Fitting a nanobody to a MarR family regulator

How does a binder grip a surface that is both oily and charged? This site on a MarR family transcriptional regulator is mostly helical, and it mixes aromatic and aliphatic side chains with arginine, lysine and glutamate. Covering the oily parts is favorable, but stripping water from a charge is costly unless something takes its place.

The target sequence is: MTKENSPCNFEECGFNYTLALINGKYKMSILYCLFRYEIVRYNELKRFLSSISFKTLTNTLRELENDGLIIRKEYAQIPPKVEYSLSKRGQSLIPILQAMSKWSKKDKKGKKCLN

The starting nanobody is: DVQLVESGGGLVQPGGSLRLSCAASGFTFSDYDMGWFRQAPGKEREFIGAISSSGDWTYYAISERGRFTISRDNSKNTLYLQMNSLRPEDTAVYYCAALGYFSGALFRAENYDYWGQGTLVTVSS

Predicted complex (target, then binder):
Amino acid sequence: MTKENSPCNFEECGFNYTLALINGKYKMSILYCLFRYEIVRYNELKRFLSSISFKTLTNTLRELENDGLIIRKEYAQIPPKVEYSLSKRGQSLIPILQAMSKWSKKDKKGKKCLN
Amino acid sequence: DVQLVESGGGLVQPGGSLRLSCAASGFTFSDYDMGWFRQAPGKEREFIGAISSSGDWTYYAISERGRFTISRDNSKNTLYLQMNSLRPEDTAVYYCAALGYFSGALFRAENYDYWGQGTLVTVSS
Repeated sequence: MTKENSPCNFEECGFNYTLALINGKYKMSILYCLFRYEIVRYNELKRFLSSISFKTLTNTLRELENDGLIIRKEYAQIPPKVEYSLSKRGQSLIPILQAMSKWSKKDKKGKKCLN
Repeated sequence: DVQLVESGGGLVQPGGSLRLSCAASGFTFSDYDMGWFRQAPGKEREFIGAISSSGDWTYYAISERGRFTISRDNSKNTLYLQMNSLRPEDTAVYYCAALGYFSGALFRAENYDYWGQGTLVTVSS
């Protein structure tokens, strides 16, 4: 018995790798926000994503930073200022968001007046 | 053909108010974020603010100092700019512009896909 008869080669296709980077309720929204505003402070992100809790926002930003998708810059001042921006790696994911948006527009037109 | 046509400009005295309109045709207006820019003589085009495609969110440059309000009516394909407490330094040609979702940052004029011809606002005593 060999492993060459796998019915699906998801490990070789790599989309699971990409999904793991952006999976979650808020990661793509944060990436898009940084694409549109370039440099965004923590409290501005909270205002933009008003339904997100402070805890979830902080954890999500840390995950994105750990994955090298965003850059966090902290200024030692009173009150503290923390700014976020896309890394080059984070910027490279924007065309994927664009593809998802294009697909959704086609699907919504096919469903007529759904939203 | 895509068209954005500004109207409502003119001469107004300092402290006065003016409402600009921008009529859109030739594209699906409700699919675009919209922005207002202005250009004073001899100066580069300046971002005033933007409004999301749904109209739910607005963003303003700090320089407007809370005197300007952007709104839109998607049923009329029309964008608006309400300007209050006008000053001589607000004298400029005012432009509306349409921004696709993936065309770039909203405050950068070079990212906007469609532009109007502009309407002149002159504030003088």

Every structure and outcome here is computed, and no binding has been measured. Residues are numbered sequentially along each chain, without an antibody numbering scheme. Each candidate makes replacements in the baseline, the best binder so far, and is compared with it.

Does L99->Y/F107->G make this binder stickier? Both positions are in its CDR3 loop, where L99 rests against target R36 and F107 against target E38. No, it is predicted to be far less sticky. No reliable pose emerges, so crowding by tyrosine and lost packing at glycine are only possibilities.

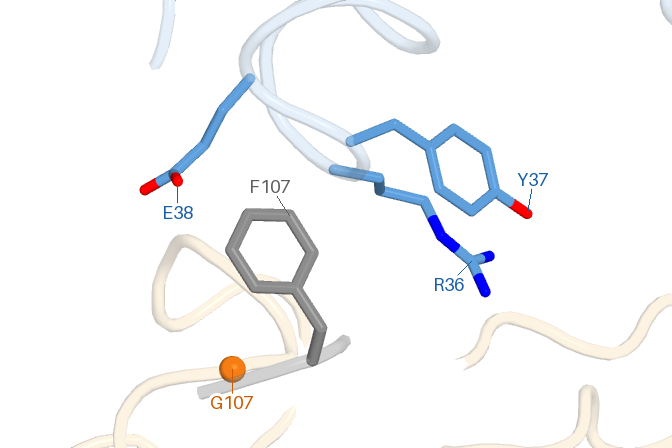
F107->G is shown near target R36, Y37 and E38, with the old side chain gray, the replacement orange and the target blue. Each close-up shows one of several predicted models, with close polar atoms joined by dashes; the text goes by what most predictions agree on, which may be fewer bonds.

Could Y101->D/R108->Y in CDR3 give a tighter hold? Y101 makes backbone hydrogen bonds to target Y32 and R36 and touches target K105, while R108 forms a salt bridge with target E38. No, the modelled hold is much looser. The pose is uncertain, though tyrosine cannot reproduce arginine's charge pairing, which may contribute.

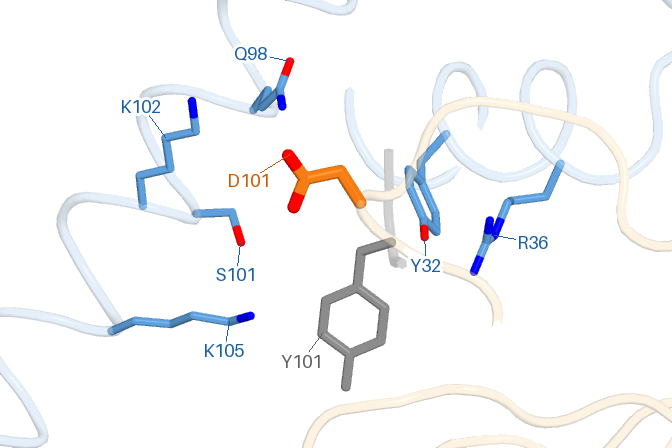
Y101->D is laid onto the baseline pose near target Y32, R36 and K105.

Which way does affinity move with G104->L/F107->T? In CDR3, G104 hydrogen-bonds through its backbone to target R36, and F107 leans on target E38. Sharply downward, in the prediction, with no convincing placement. Glycine allows backbone shapes that leucine resists, so the loop may be distorted, although a ring is also lost.

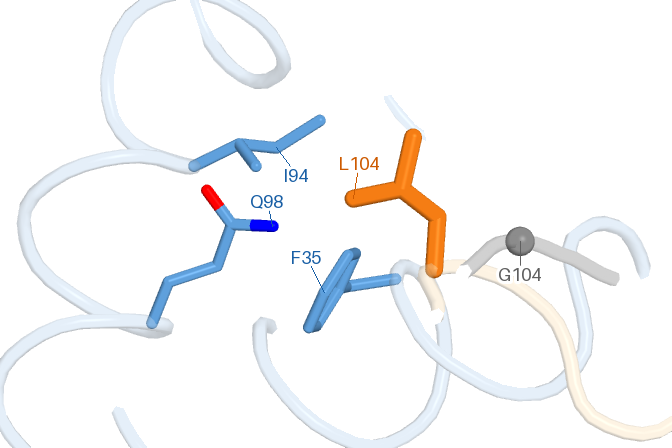
G104->L appears beside target F35, I94 and Q98.

Is the binder stickier with Y59->L/G104->M? Y59 in CDR2 lies against target Y37, and G104 supplies its backbone bond to target R36. No, it is expected to be much less sticky. The geometry is unresolved, but lost aromatic packing and added bulk at the glycine are both plausible causes.

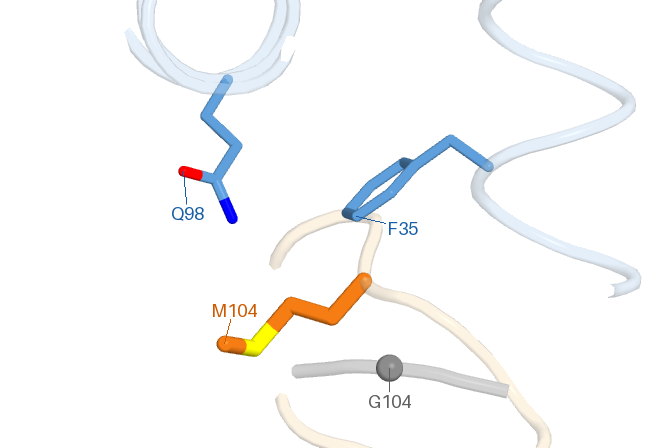
G104->M is drawn with target F35 and Q98.

Could L99->Y/L106->Q tighten the grip? L99 touches target R36, while L106, also in CDR3, bonds backbone to backbone with that arginine and rests on target Y37. No, the predicted grip is far looser, and the pose is unreliable. Glutamine keeps the same backbone groups, so the trouble may lie in its polarity or in tyrosine's size.

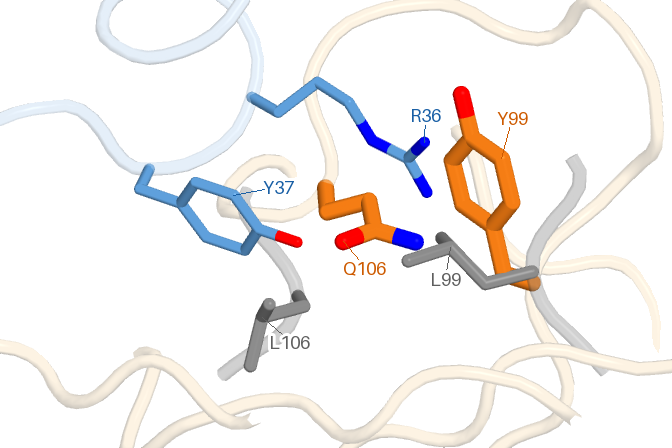
L106->Q and L99->Y are shown with target R36 and Y37.

Where does affinity go with L106->F/F107->Y? These neighbors cover the target stretch from R36 through Y37 to E38. Computed affinity falls steeply. Both replacements look conservative, and without a trustworthy pose, the contacts cannot explain the drop.

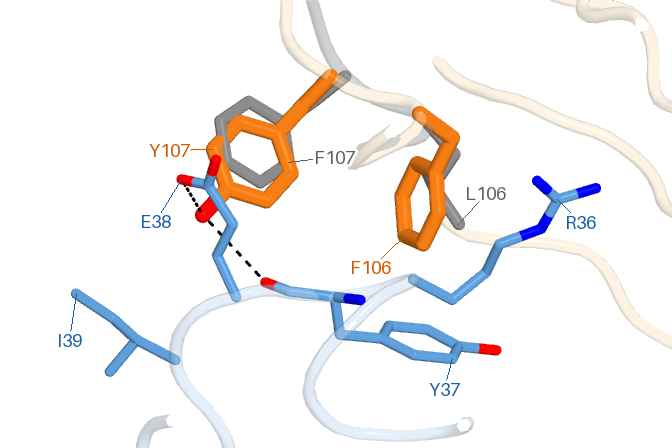
F107->Y and L106->F appear alongside target R36, Y37, E38 and I39.

Does D31->W/L99->W make a stickier binder? D31 in CDR1 only grazes target K105, and L99 sits against target R36. No, the prediction is far less sticky, with no settled placement. Tryptophan offers a broad surface but needs room, which either position may lack.

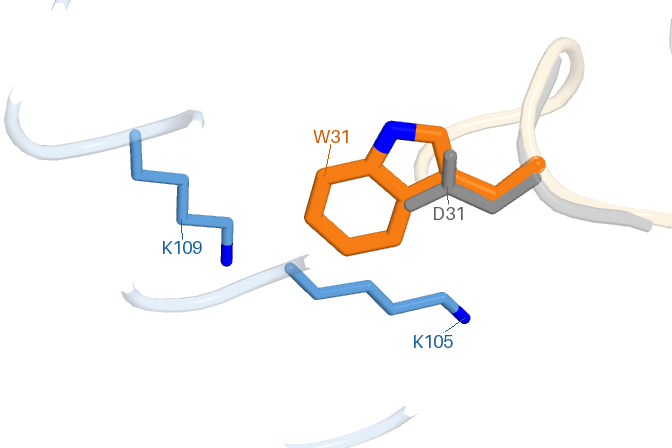
D31->W is overlaid on the baseline pose near target K105 and K109.

Might W57->F/F107->Q strengthen the hold? W57 in CDR2 contacts target F48, and F107 contacts target E38. No, the modelled hold weakens greatly. Position 57 stays aromatic while 107 becomes polar but neutral, and the structure is too uncertain to show which matters.

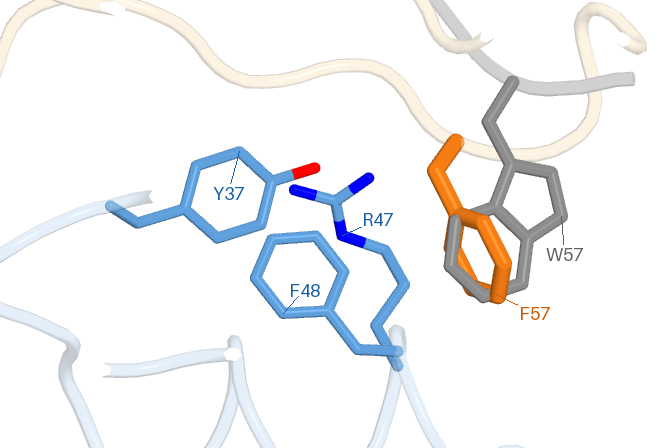
W57->F is shown with target Y37, R47 and F48.

In which direction does D33->T/F102->H move affinity? D33 in CDR1 forms a salt bridge with target R36, and F102 in CDR3 nestles among target Y32, I94, L97, Q98 and S101. Far downward, by prediction. No dependable pose results, perhaps because threonine gives up the charge and histidine is too polar for that partly oily pocket.

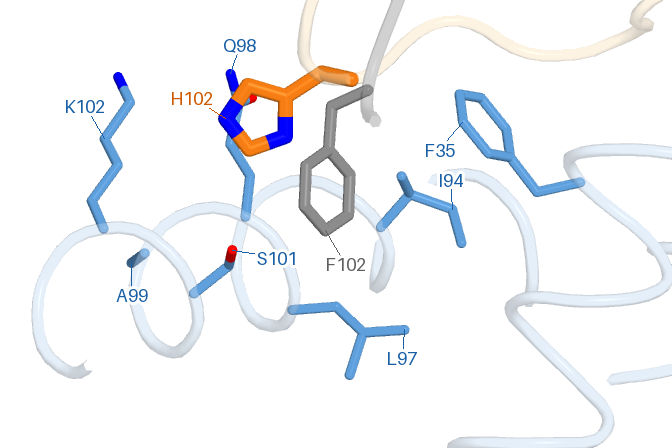
F102->H is laid onto the baseline pose near target I94, L97, Q98 and S101.

Does F102->G/A105->K add stickiness? F102 occupies the pocket, and A105 in CDR3 touches target E38. No, predicted stickiness drops a long way. Lysine could in principle pair with the glutamate, but no credible pose supports that, and glycine would presumably leave the pocket empty.

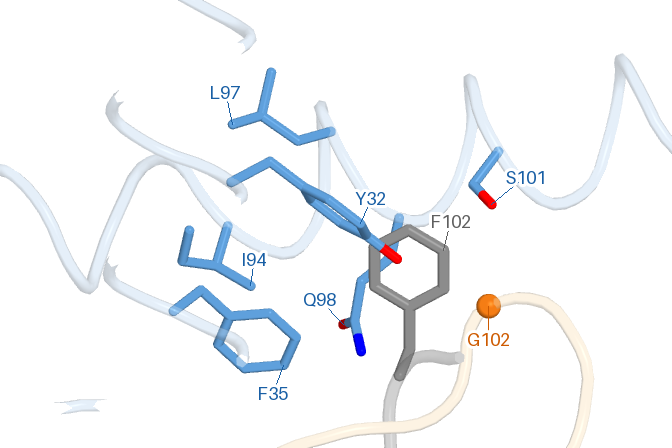
F102->G appears among target Y32, F35, I94 and L97.

Could F102->E/A105->R hold more tightly? Again the old residues face the pocket and target E38, respectively. No, a much looser hold is expected. The binder's placement is doubtful, but burying an acid among oily residues would probably be costly, and arginine may not fit where alanine does.

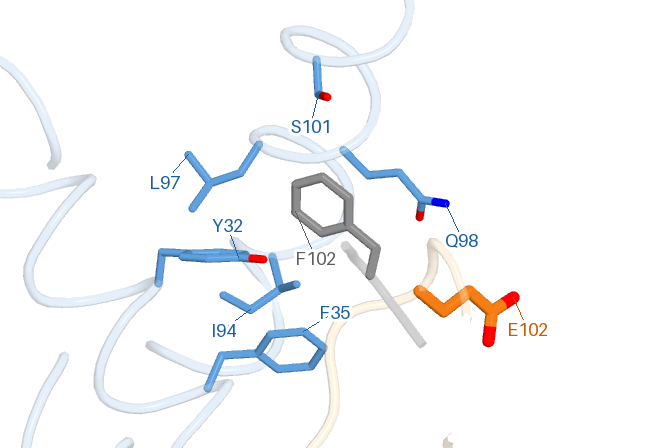
F102->E is superimposed on the baseline pose near target Y32, I94 and L97.

Which way does affinity shift with L99->I/F102->W? The baseline is still the starting nanobody, with L99 on target R36 and F102 in the pocket. Predicted affinity moves upward, and this candidate becomes the baseline. I99 keeps the packing on target R36 and adds a backbone hydrogen bond to it. W102 lies against target Y32 and makes a backbone bond to it, but misses the other pocket residues in this pose. Elsewhere, binder W57 gains contact with target Y37 and E44, and binder L106 with target R36. The gain may reflect a broader resettling of the interface, and neither replacement can take sole credit.

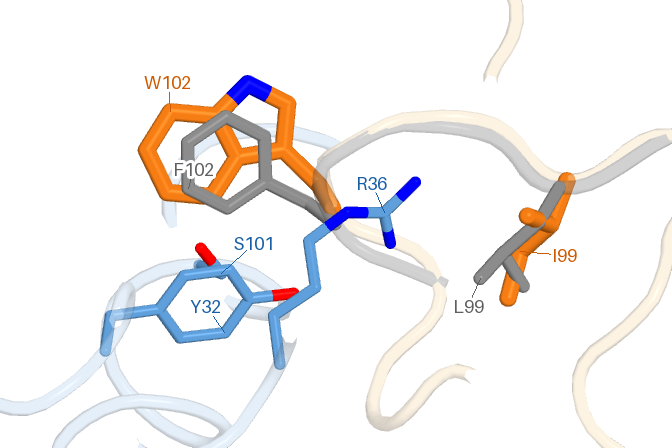
F102->W and L99->I are shown near target Y32, R36 and S101, with the old binder laid onto the new pose.

Does D33->W/I99->E make the new baseline stickier? D33 pairs with target R36 and now hydrogen-bonds to target Y37, while I99 packs and bonds against the same arginine. No, it is computed to be far less sticky, with no clear pose. An acid at 99 apparently cannot make up for removing both the existing salt bridge and the aliphatic packing.

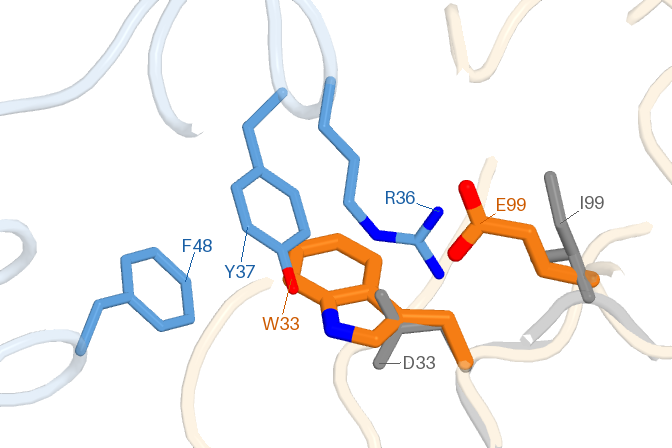
D33->W and I99->E are overlaid on the baseline pose near target R36, Y37 and F48.

Could W57->I/Y101->E give a firmer hold? W57 touches target Y37, E44 and F48. Y101 lies against target Y32, R36 and Y37, with backbone bonds to the first two. Yes, the predicted hold is tighter, and both replacements carry forward. I57 keeps only the contact with target F48, while E101 retains the backbone bond to target Y32 and forms a salt bridge with target K105. That charge pair may outweigh the lost aromatic surface, although the two replacements are not tested separately.

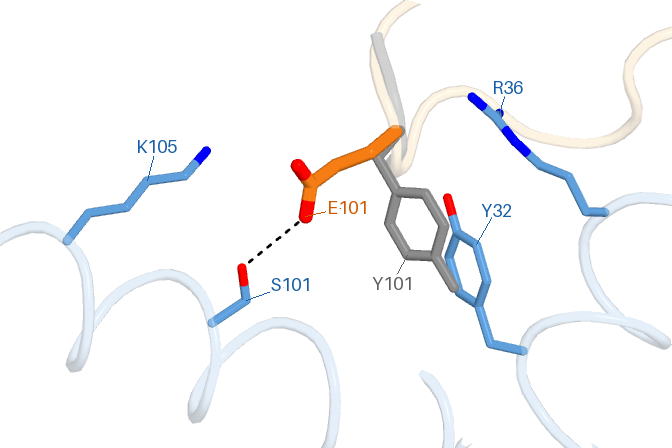
Y101->E appears near target Y32, R36, S101 and K105, with the old binder laid onto the new pose.

Where does W102->T/F107->N take affinity? In the current baseline, W102 fills the pocket of target Y32, F35, I94, L97, Q98 and S101, and F107 still rests on target E38. Steeply downward, according to the prediction. T102 touches target Q98 and K102, with a backbone bond to the former, and N107 hydrogen-bonds to target E38. Binder E101 loses its salt bridge with target K105. The new polar contacts seem poor compensation for that loss and a mostly vacated pocket.

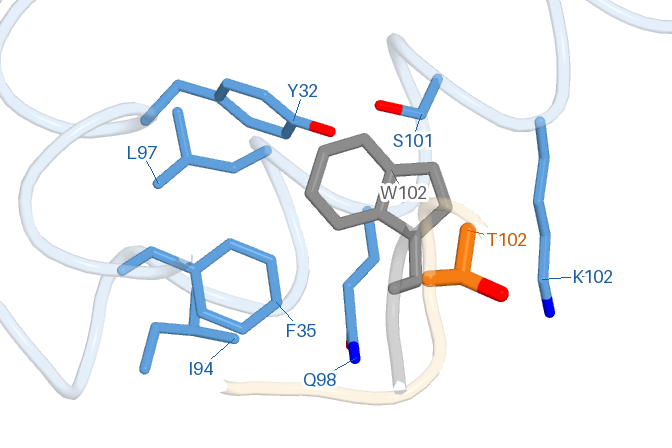
W102->T is drawn with target Y32, F35, Q98 and K102.

Does W102->F/F107->R make the binder stickier? The outgoing rings again sit in the pocket and against target E38. Yes, it is predicted to be stickier, and it becomes the baseline. The restored F102 keeps all of tryptophan's pocket contacts except target F35, R107 forms a salt bridge with target E38, and binder E101 gains packing on target Y32. A likely reading is that phenylalanine fills the pocket well enough while arginine complements the acid, though their shares are unknown.

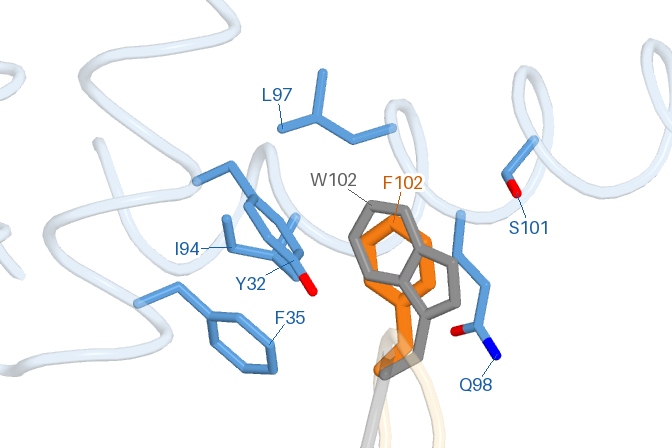
W102->F is shown among target Y32, F35, I94, L97, Q98 and S101.

Could G100->Q/F102->M tighten the hold? G100 in CDR3 makes a backbone bond to target R36, and F102 occupies the pocket. No, the modelled hold is far looser. Q100 preserves the bond, while M102 trades target I94 for F35 and adds a backbone bond to target Q98. Binder R107 gains packing on target E38, but binder E101 loses its salt bridge with target K105. A shifted loop may be responsible, though with so much retained, the contacts only partly explain the drop.

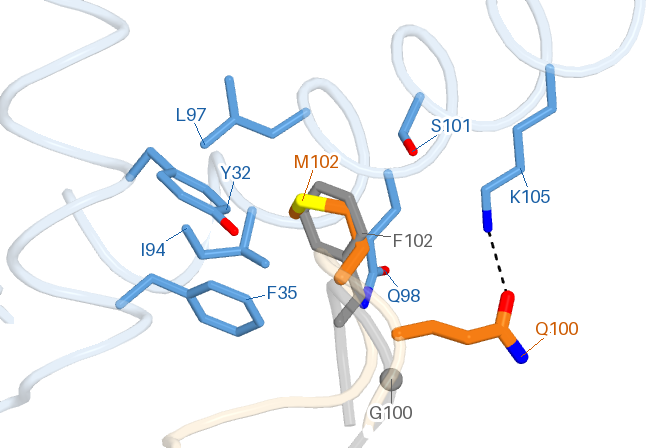
F102->M and G100->Q appear near target Y32, F35, Q98 and K105.

The best design overall carries W57->I/L99->I/Y101->E/F107->R and is predicted to bind far better than the start, with a confidently modelled interface.

Its sequence is: DVQLVESGGGLVQPGGSLRLSCAASGFTFSDYDMGWFRQAPGKEREFIGAISSSGDITYYAISERGRFTISRDNSKNTLYLQMNSLRPEDTAVYYCAAIGEFSGALRRAENYDYWGQGTLVTVSS

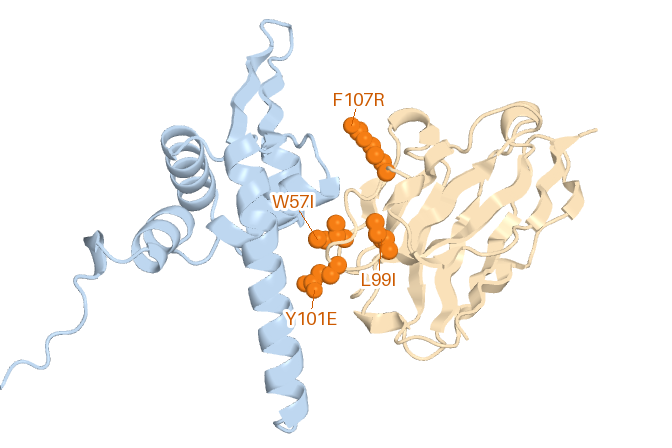
The whole final complex shows the target in pale blue, the binder in pale orange and the side chains that differ from the start as orange spheres.

The predictions favor a binder that surrounds target R36. Binder D33 supplies the opposite charge, I99 and L106 provide aliphatic packing, and G100, G104 and L106 make backbone hydrogen bonds. Nearby, binder position 102 suits a hydrophobic aromatic ring, phenylalanine or tryptophan, for the pocket lined by target Y32, I94 and L97.

Around that core, they favor matched charges, with binder E101 facing target K105 and binder R107 and R108 facing target E38, which the binder's small A105 also touches. In CDR2, I57 and Y59 offer nonpolar surface to target F48 and Y37, and the backbone of T58 bonds to target R47.

The predictions disfavor candidates that enlarge binder G100 or G104, remove the acid at 33, put a ring or an acid at 99, or make 102 small, polar or flexible. Because every replacement is tried with a partner, these cautions are inferences from pairs.